# Replacements in an antibody Fv directed at a Streptomyces DUF317 domain-containing protein

Target, the DUF317 domain-containing protein: MTLTATTPLNAPAALPFPALGEGEWLLDCQCAGPVTDLLKNQGWDVVSDADCNVHCSSPDQRVYVGFLPESPAAGRGELWHIHVKRTNGTTAWHQSFGPDTAAQAVAGFLAALISSPSRYCTCI

Starting Fv: VH: QVQLVQSGAEVKKPGASVKVSCKASGYTRTVDYNHWVRQAPGQGLEWMGRIFLVLGYTKYAPRLQDRVTMTRDTSTSTVYMELSSLRSEDTAVYYCARLQFPSRGDTMVWGQGTTVTVSS VL: DVVMTQSPLSLPVTLGQPASISCKSSQSVVNRLGVNWLNWFQQRPGQSPRRLIYKASNRASGVPDRFSGSGSGTDFTLKISRVEAEDVGVYYCMQDVKVPYTFGQGTRLEIK

Here is the predicted structure of the unmutated complex.
Amino acid sequence: MTLTATTPLNAPAALPFPALGEGEWLLDCQCAGPVTDLLKNQGWDVVSDADCNVHCSSPDQRVYVGFLPESPAAGRGELWHIHVKRTNGTTAWHQSFGPDTAAQAVAGFLAALISSPSRYCTCI
Amino acid sequence: QVQLVQSGAEVKKPGASVKVSCKASGYTRTVDYNHWVRQAPGQGLEWMGRIFLVLGYTKYAPRLQDRVTMTRDTSTSTVYMELSSLRSEDTAVYYCARLQFPSRGDTMVWGQGTTVTVSS
Amino acid sequence: DVVMTQSPLSLPVTLGQPASISCKSSQSVVNRLGVNWLNWFQQRPGQSPRRLIYKASNRASGVPDRFSGSGSGTDFTLKISRVEAEDVGVYYCMQDVKVPYTFGQGTRLEIK
């Protein structure tokens, strides 16, 4: 036995996952707000069209983020679109998220991308 | 600024197809919508459709949707409009027009027009 | 289809005088966010169209401030405060909220 003296259970940090209501992890308001607020604060261009699609472009024009509820792909579960472009304008990689993905989670994905722009990866 | 240069005039027989190209020069963005609009001789303007350049999604005027196809080649900054089963009523000047995102609706660039004549 | 009806269809104007063109849509051109998706275009003789006004009242870049747009919902107006020789041409309103996007018939502006 090498179990040390246990921390008293009066500390909330002893529980790694608090019990959540059924819908708390799946907060989906069908709005772009969490993402558009993040991107506006980072200096991205954010515009909407007549169909209320939202188009976002990074300051260097290399990253496109789309919230496209009125696109054909939305019916196939591709509501959010992220495209990262090479300097020659071709797509380097892309990612999509469906309507079941909470907008806050999409914002988290983008926050990580913006915060860690390093292109070096030794495993590739 | 972006400039749009369209392919040259075409003369076609009824039943044929025509493919008009529209090449953008200067600014190389793919976020834009590209519209196609035509104008028959002495007539007003008719919207044919649009293509979203990032993802290639199209919307067509319903009365043309069975005959029109719009495509793009992002590597050459070129969009295409193909109209099949041509009729004499399709005789018109065909314009491409590009709405530049994210700079919104205050910048819209038009090509010079391509005359397509359909005659027997 | 949203029908766009312009009046007048022919508009002779004396140089330096104001001009006004009406556009009425058969359906509202307001989207779910309350924006009027109504455009005005100018086509000078022998030239491609050029956008003058977008979203009912915003002047496009490079358009002189003598051009103004107003209206909402289904009723819109283009005004030219003082007509100049270069204003000769055909003016079109256009809605781009509902497919198919549609133009008015055009208003031919001429100097008398």
């Amino acid at each position: 036995m090498t179990l040390t003296a246990t921390t008293p259970l009066n500390a909330p940090a002893a529980l790694p996952f608090p019990a959540l209501g059924e819908g708390e992890w799946l907060l989906d308001c069908q709005c772009a707000g969490p993402v558009t607020d993040l991107l506006k604060n980072q200096g991205w261009d954010v515009v909407s069209d007549a169909d209320c699609n939202v188009h976002c472009s990074s300051p260097d024009q290399r990253v496109y983020v789309g919230f496209l509820p009125e696109s054909p792909a939305a019916g196939r579960g591709e509501l959010w679109h992220i495209h990262v472009k090479r300097t020659n304008g071709t797509t380097a990689w892309h990612q999509s998220f469906g309507p079941d993905t909470a907008a806050q989670a999409v914002a988290g994905f983008l926050a990580a991308l913006i915060s860690s722009p390093s292109r070096y990866c030794t495993c590739i | 600024q972006v400039q749009l240069v369209q392919s040259g005039a075409e003369v076609k027989k009824p039943g044929a197809s025509v493919k008009v190209s529209c090449k953008a020069s200067g600014y190389t963005r793919t976020v834009d919508y590209n519209h196609w609009v035509r104008q028959a001789p002495g007539q007003g303007l008719e919207w044919m459709g649009r293509i979203f350049l990032v993802l290639g999604y199209t919307k067509y005027a319903p009365r043309l949707q069975d005959r029109v196809t719009m495509t793009r080649d992002t590597s050459t900054s070129t969009v295409y409009m193909e109209l099949s089963s041509l009729r004499s009523e399709d005789t018109a000047v065909y314009y491409c027009a590009r709405l530049q995102f994210p700079s919104r609706g205050d910048t819209m660039v038009w090509g010079q027009g391509t005359t397509v004549t359909v005659s027997s | 289809d949203v029908v766009m009806t312009q009046s007048p269809l022919s508009l002779p104007v004396t140089l330096g005088q104001p001009a006004s063109i009406s556009c009425k849509s058969s359906q509202s051109v307001v989207n779910r966010l309350g924006v009027n998706w109504l455009n005005w275009f100018q086509q000078r003789p022998g030239q491609s169209p050029r956008r003058l006004i977008y979203k009912a009242s915003n002047r496009a870049s490079g358009v002189p401030d003598r051009f103004s747009g107003s209206g909402s919902g289904t009723d819109f107006t283009l005004k030219i405060s003082r007509v100049e020789a270069e204003d000769v041409g055909v003016y079109y309103c256009m809605q781009d909220v509902k497919v198919p996007y549609t133009f008015g018939q055009g208003t031919r502006l001429e100097i008398k």

The site comprised target strands bearing D45–D49, C52, H55, S57, Y64, H81, H83 and K85, loops around A50–D51, Q61 and E70–S71, and helical P72–A73. Binder residues are prefixed HC (heavy chain) or LC (light chain) and numbered sequentially along each chain; unprefixed residues are the target's.

Structures and effects on binding were all computed, not measured. Each variant was built on and compared with the template, the best design up to that point.

## 1. HC L55Y and HC K59D

In the computation, HC L55Y with HC K59D appeared to compromise binding severely. No reliable complex emerged. In the template, HC L55 lay against target H81 and H83, and HC K59 formed a salt bridge with D51. Crowding by tyrosine or repulsion between aspartates could have been responsible.

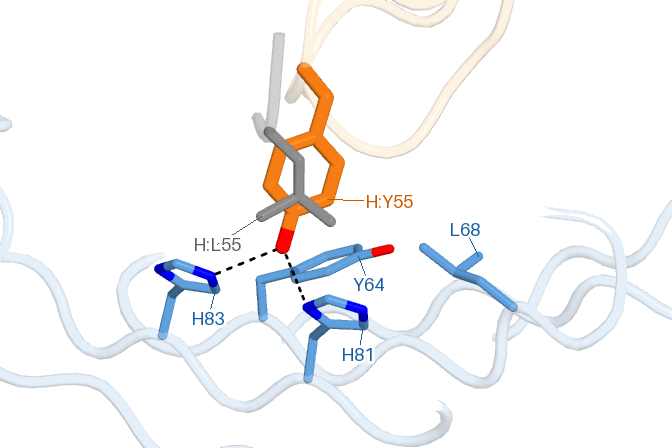
HC L55Y is shown with the old side chain in gray, the new in orange, and target Y64, L68, H81 and H83 in blue. Here and below, any dashes link polar atoms that lie close in one sampled model; only those that persist from model to model count as bonds in the text.

## 2. HC Y27N and HC L55S

After HC Y27N and HC L55S, the predicted interface was far less stable. The Fv could not be placed with confidence. HC Y27 had only grazed target Q61, so losing the leucine against H81 and H83 seemed the likelier cause, although neither replacement was tested alone.

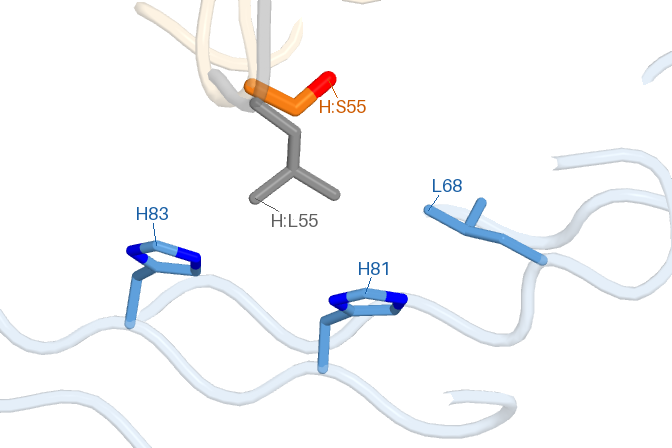
HC L55S is shown beside target L68, H81 and H83.

## 3. LC W37H

What LC W37H did was sharply reduce predicted binding. The tryptophan had rested on target D49 and A50, and the variant's binding mode was uncertain. The smaller, more polar imidazole probably covered this patch poorly.

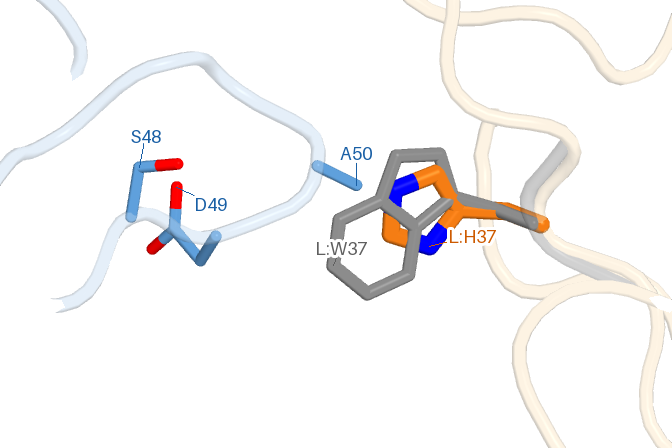
LC W37H is overlaid on the template's pose near target S48, D49 and A50.

## 4. HC Y33W

When HC Y33W was examined, predicted binding was enhanced. The tyrosine's hydrogen bonds to target D49 and H55 gave way to tryptophan packing on H55. HC V54 gained contact with H83, and HC F101 with C56 and S57, while HC R50 lost its salt bridge to D51. Broader packing apparently outweighed the lost polar contacts. This variant became the template.

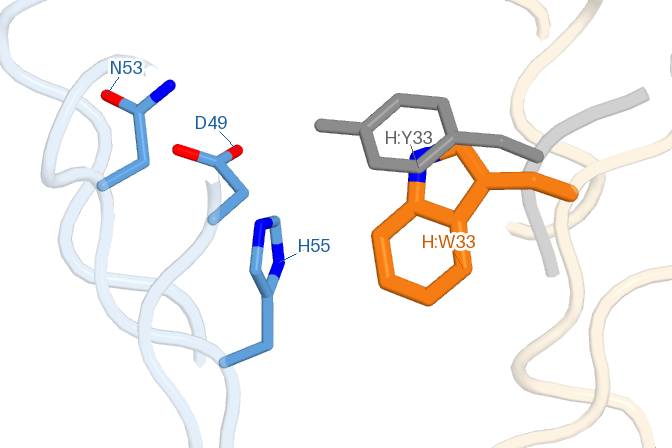
HC Y33W is shown with target D49, N53 and H55.

## 5. LC N31K and LC R32I

As modelled, LC N31K with LC R32I appeared to impair binding greatly. No dependable structure resulted. LC N31 had hydrogen-bonded to the target A50 backbone, while LC R32 had engaged the D51 backbone, touched C52 and paired with E70. Disturbing both polar anchors was probably too costly.

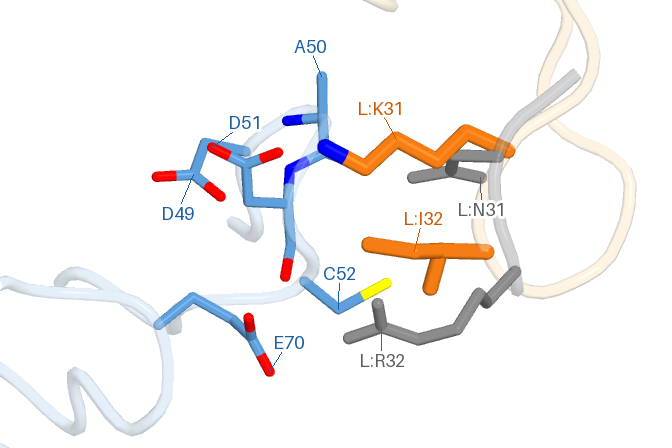
LC N31K and LC R32I are overlaid on the template's pose near target D49–C52 and E70.

## 6. HC T30S and LC W37F

The modelled interface after HC T30S and LC W37F was plausibly less stable. Serine contacted target Q61 and made a backbone hydrogen bond to K85, both of which threonine had only brushed. Phenylalanine still covered D49 and A50, but HC P102 lost contact with D45, and LC V97 with A50. These indirect losses may have mattered.

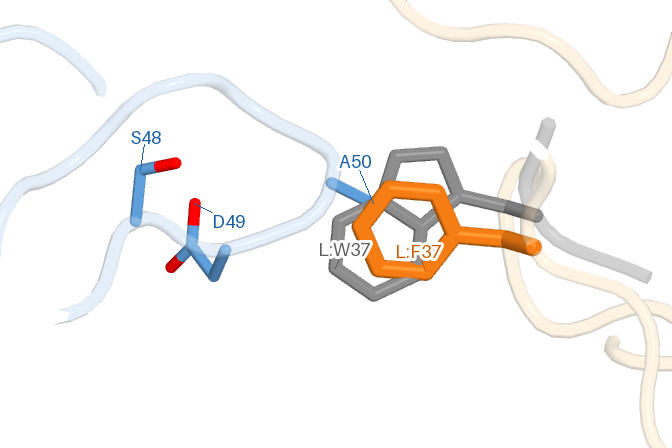
LC W37F is shown with target S48, D49 and A50.

## 7. LC R32I and LC V97I

The effect of LC R32I with LC V97I was to reduce predicted binding. LC I97 touched target A50 as valine had. LC I32 kept contact with C52 but lost the hydrogen bond to D51 and the salt bridge to E70, suggesting that a hydrophobic residue suited these acidic surroundings poorly.

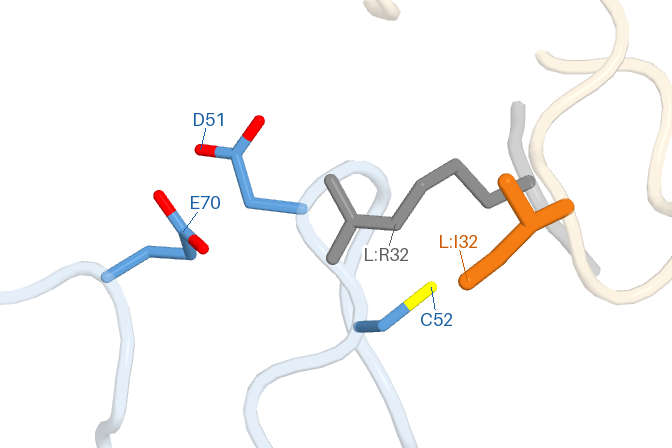
LC R32I is shown with target D51, C52 and E70.

## 8. HC T30I and HC F101L

HC T30I and HC F101L were examined together, and computed binding was greatly enhanced. Where threonine had made little contact, isoleucine nestled against target S57, Q61, Y64 and K85, with a backbone hydrogen bond to Q61. Leucine kept V47 but gave up phenylalanine's contacts with D45 and H55–S57. Elsewhere, HC R29 formed a salt bridge with D45, HC V31 reached H55, and LC V97 drew back from A50. The isoleucine's packing was a plausible source of the gain, though it was not isolated. Both replacements were carried forward.

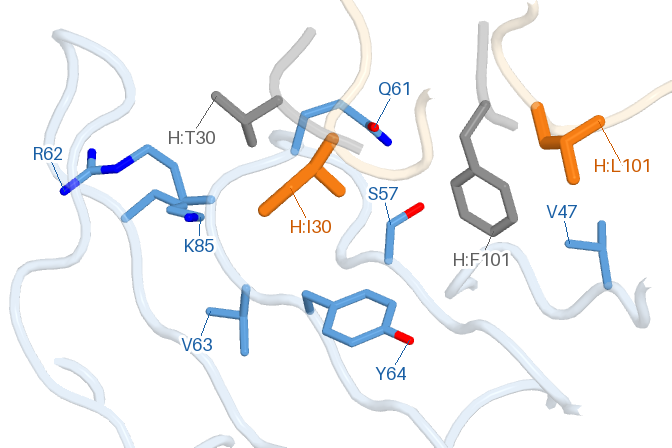
HC T30I and HC F101L are shown with target V47, S57, Q61, Y64 and K85.

## 9. HC V54P, HC G56D and LC R32K

By prediction, HC V54P, HC G56D and LC R32K together appeared neutral. Proline stayed on target Y64 and added a backbone hydrogen bond to K85, while HC position 56 still made no lasting contact. Lysine preserved only the E70 salt bridge. New contacts of HC Y57 with L68 and HC T74 with G89 may have offset the losses. The template was retained.

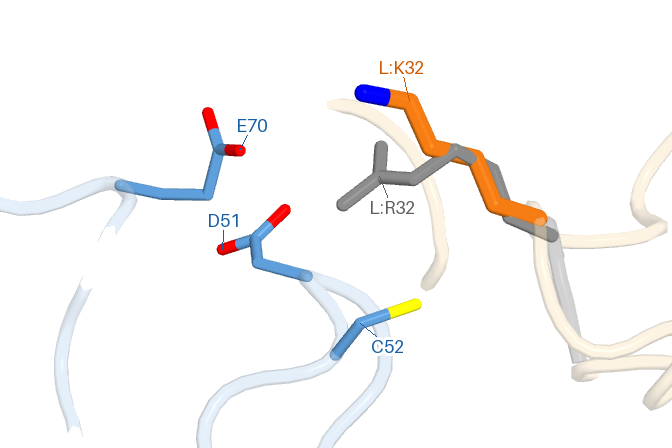
LC R32K is shown with target D51, C52 and E70.

## 10. HC L101Y

After HC L101Y, the predicted interface was about as stable as before. Both side chains leaned on target V47, so the ring seemingly added nothing to this hydrophobic contact. Leucine was kept.

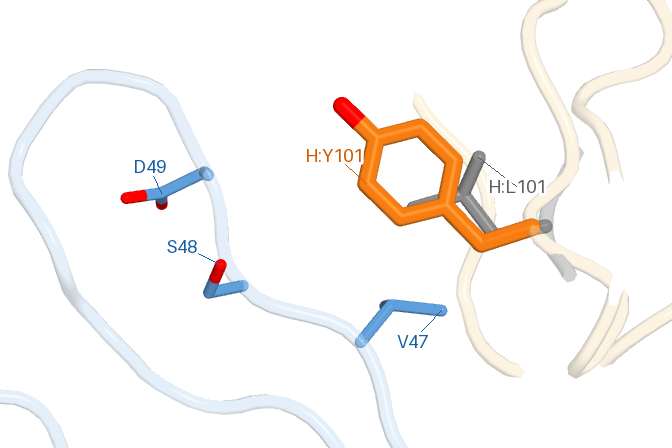
HC L101Y is shown with target V47, S48 and D49.

## 11. LC R32K, LC L33N and LC W37Y

In essence, LC R32K, LC L33N and LC W37Y left predicted binding as it was. Lysine only skimmed target C52 and E70, and asparagine took over leucine's contact with C52. Tyrosine still lay on A50 and added hydrogen bonds to the D49 and A50 backbone, perhaps compensating for its smaller ring. None was carried forward.

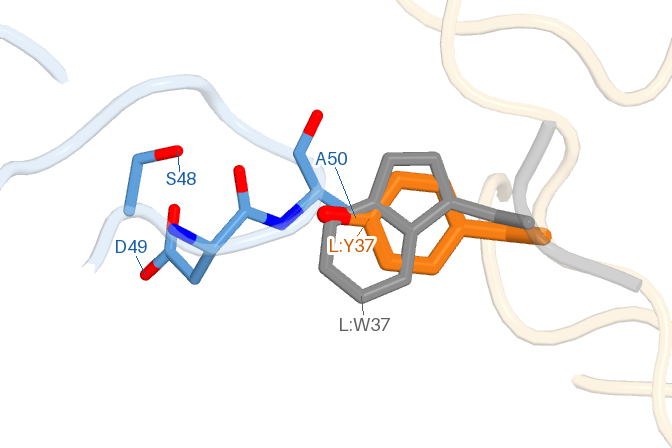
LC W37Y is shown with target S48, D49 and A50.

## 12. LC W37I

When LC W37I was examined, computed binding was diminished. Isoleucine reached target A50 but no longer D49. HC W33 gained contact with D49 and HC R50 a salt bridge with D51, which apparently could not make up for the missing aromatic face.

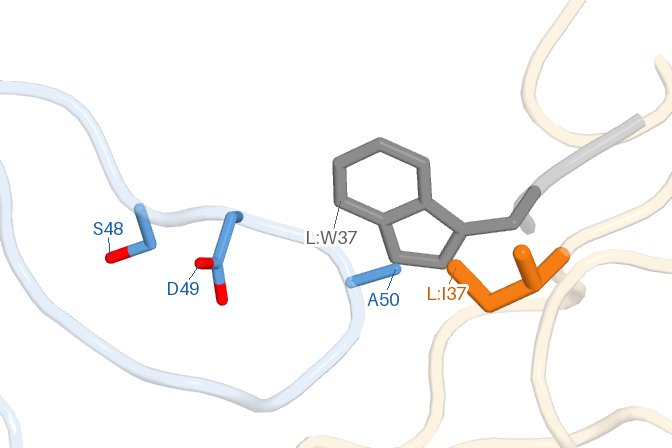
LC W37I is shown with target S48, D49 and A50.

## 13. HC I30Y, HC R50H and LC L33W

In the computation, HC I30Y, HC R50H and LC L33W appeared to compromise binding. Tyrosine gained target R62 and V63 but lost S57, histidine gave up arginine's faint contact with D51, and tryptophan spread from C52 onto target S48 and V54. LC V97 also regained A50. The wider contacts did not explain the decline.

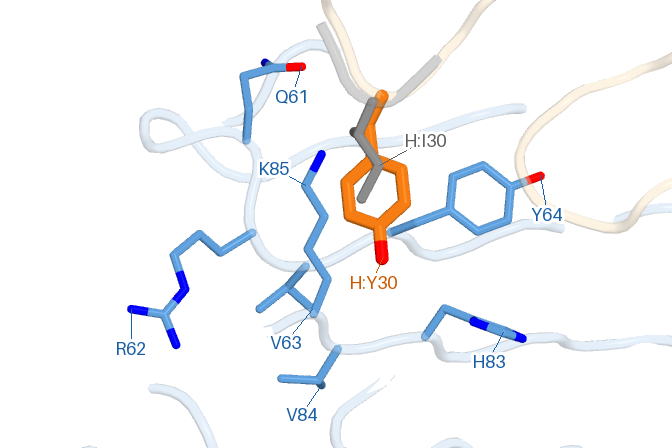
HC I30Y is shown with target Q61–Y64 and H83–K85.

## 14. HC N34G, HC Y57E and HC P102S

The modelled interface after HC N34G, HC Y57E and HC P102S was plausibly more stable. Glutamate exchanged tyrosine's packing on target S71 and P72 for a hydrogen bond to S71. Serine hydrogen-bonded to D45, which proline had scarcely reached; the HC S103 backbone also bonded to D45, and HC L101 met D49. Removing proline may have let CDR-H3 settle against the strand. HC position 34 made no stable contact before or after, though an indirect role remained possible. All three replacements entered the template.

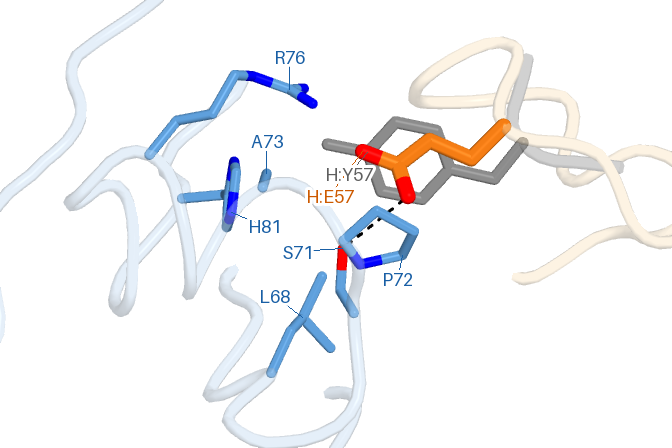
HC Y57E is shown with target L68, S71, P72, A73 and R76.

## 15. HC E57D and LC V97L

Overall, HC E57D with LC V97L left expected binding unchanged. The shorter aspartate lost the hydrogen bond to target S71, while leucine sat more closely on A50. The HC K59 and LC R32 salt bridges and the bond from HC S102 to D45 also disappeared, so the contacts did not account for the tolerance. The template stayed.

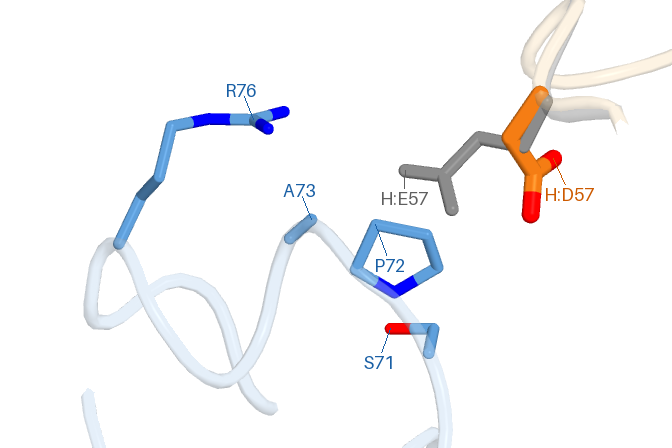
HC E57D is shown with target S71, P72, A73 and R76.

## 16. LC R32K and LC D96S

LC R32K and LC D96S were examined together, and predicted binding was essentially unaffected. Lysine lost the bonds to target D51 and E70 and merely grazed C52; LC position 96 remained marginal to A50. Positive charge may thus have mattered more than a particular salt bridge. Neither replacement was kept.

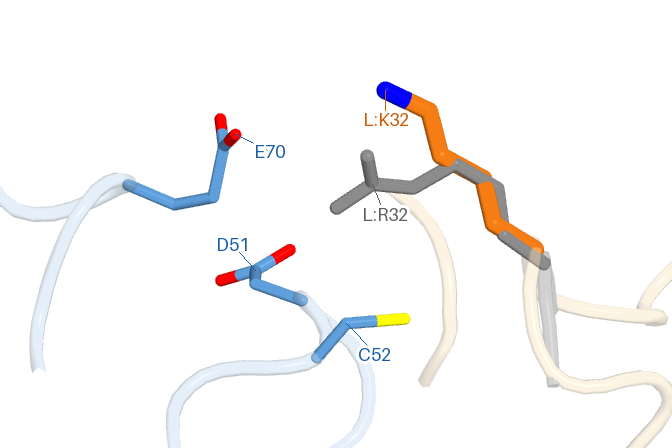
LC R32K is shown beside target D51, C52 and E70.

## 17. HC S103Y

As modelled, HC S103Y appeared neutral. The backbone hydrogen bond to target D45 persisted, and ring packing on D45 replaced serine's side-chain bond, apparently an even exchange. Serine was retained.

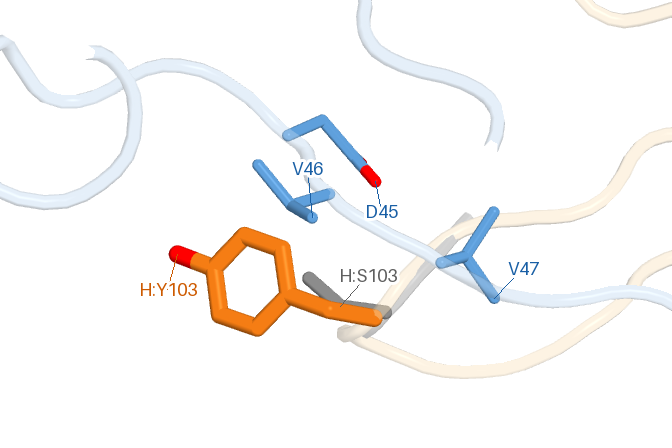
HC S103Y is shown with target D45, V46 and V47.

## The best design and the target's preferences

Variant 14 was the best overall, with predicted binding far above that of the start. It carried HC T30I, HC Y33W, HC N34G, HC Y57E, HC F101L and HC P102S, with the LC unchanged.

Final Fv: VH: QVQLVQSGAEVKKPGASVKVSCKASGYTRIVDWGHWVRQAPGQGLEWMGRIFLVLGETKYAPRLQDRVTMTRDTSTSTVYMELSSLRSEDTAVYYCARLQLSSRGDTMVWGQGTTVTVSS VL: DVVMTQSPLSLPVTLGQPASISCKSSQSVVNRLGVNWLNWFQQRPGQSPRRLIYKASNRASGVPDRFSGSGSGTDFTLKISRVEAEDVGVYYCMQDVKVPYTFGQGTRLEIK

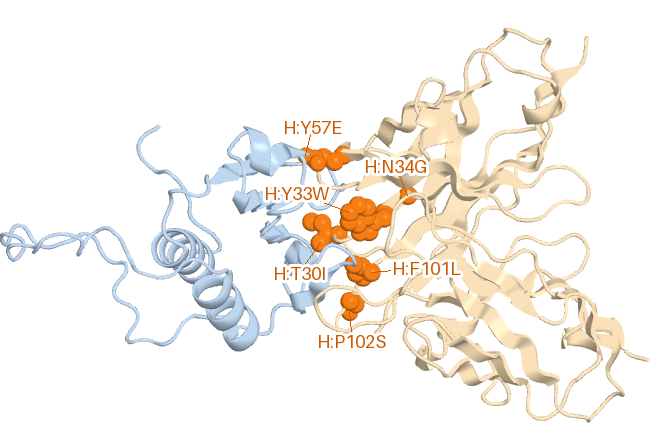
The whole final complex is shown with the target in pale blue, the binder in pale orange and side chains differing from the start as orange spheres.

The predictions favored hydrophobic packing across the target's strands. Tryptophan at HC 33, against H55, was the only gain traced to a single replacement. The favored combinations also placed isoleucine at HC 30 against S57, Y64 and K85, leucine or tyrosine at HC 101 on V47, and hydrogen-bonding residues at HC 102 and HC 57, facing D45 and S71. HC 103 bonded through its backbone and accepted serine or tyrosine. HC V31 and HC F52 covered H55 and Y64 but were never varied.

Around target D49–C52 and E70, the predictions favored tryptophan at LC 37, arginine at LC 32 and retention of LC N31; tyrosine at LC 37 and lysine at LC 32 were tolerated in combinations. They disfavored histidine or isoleucine at LC 37. Less certainly, because other replacements accompanied them, they also argued against phenylalanine there, isoleucine at LC 32, aspartate at HC 59 opposite D51, and tyrosine or serine in place of HC L55.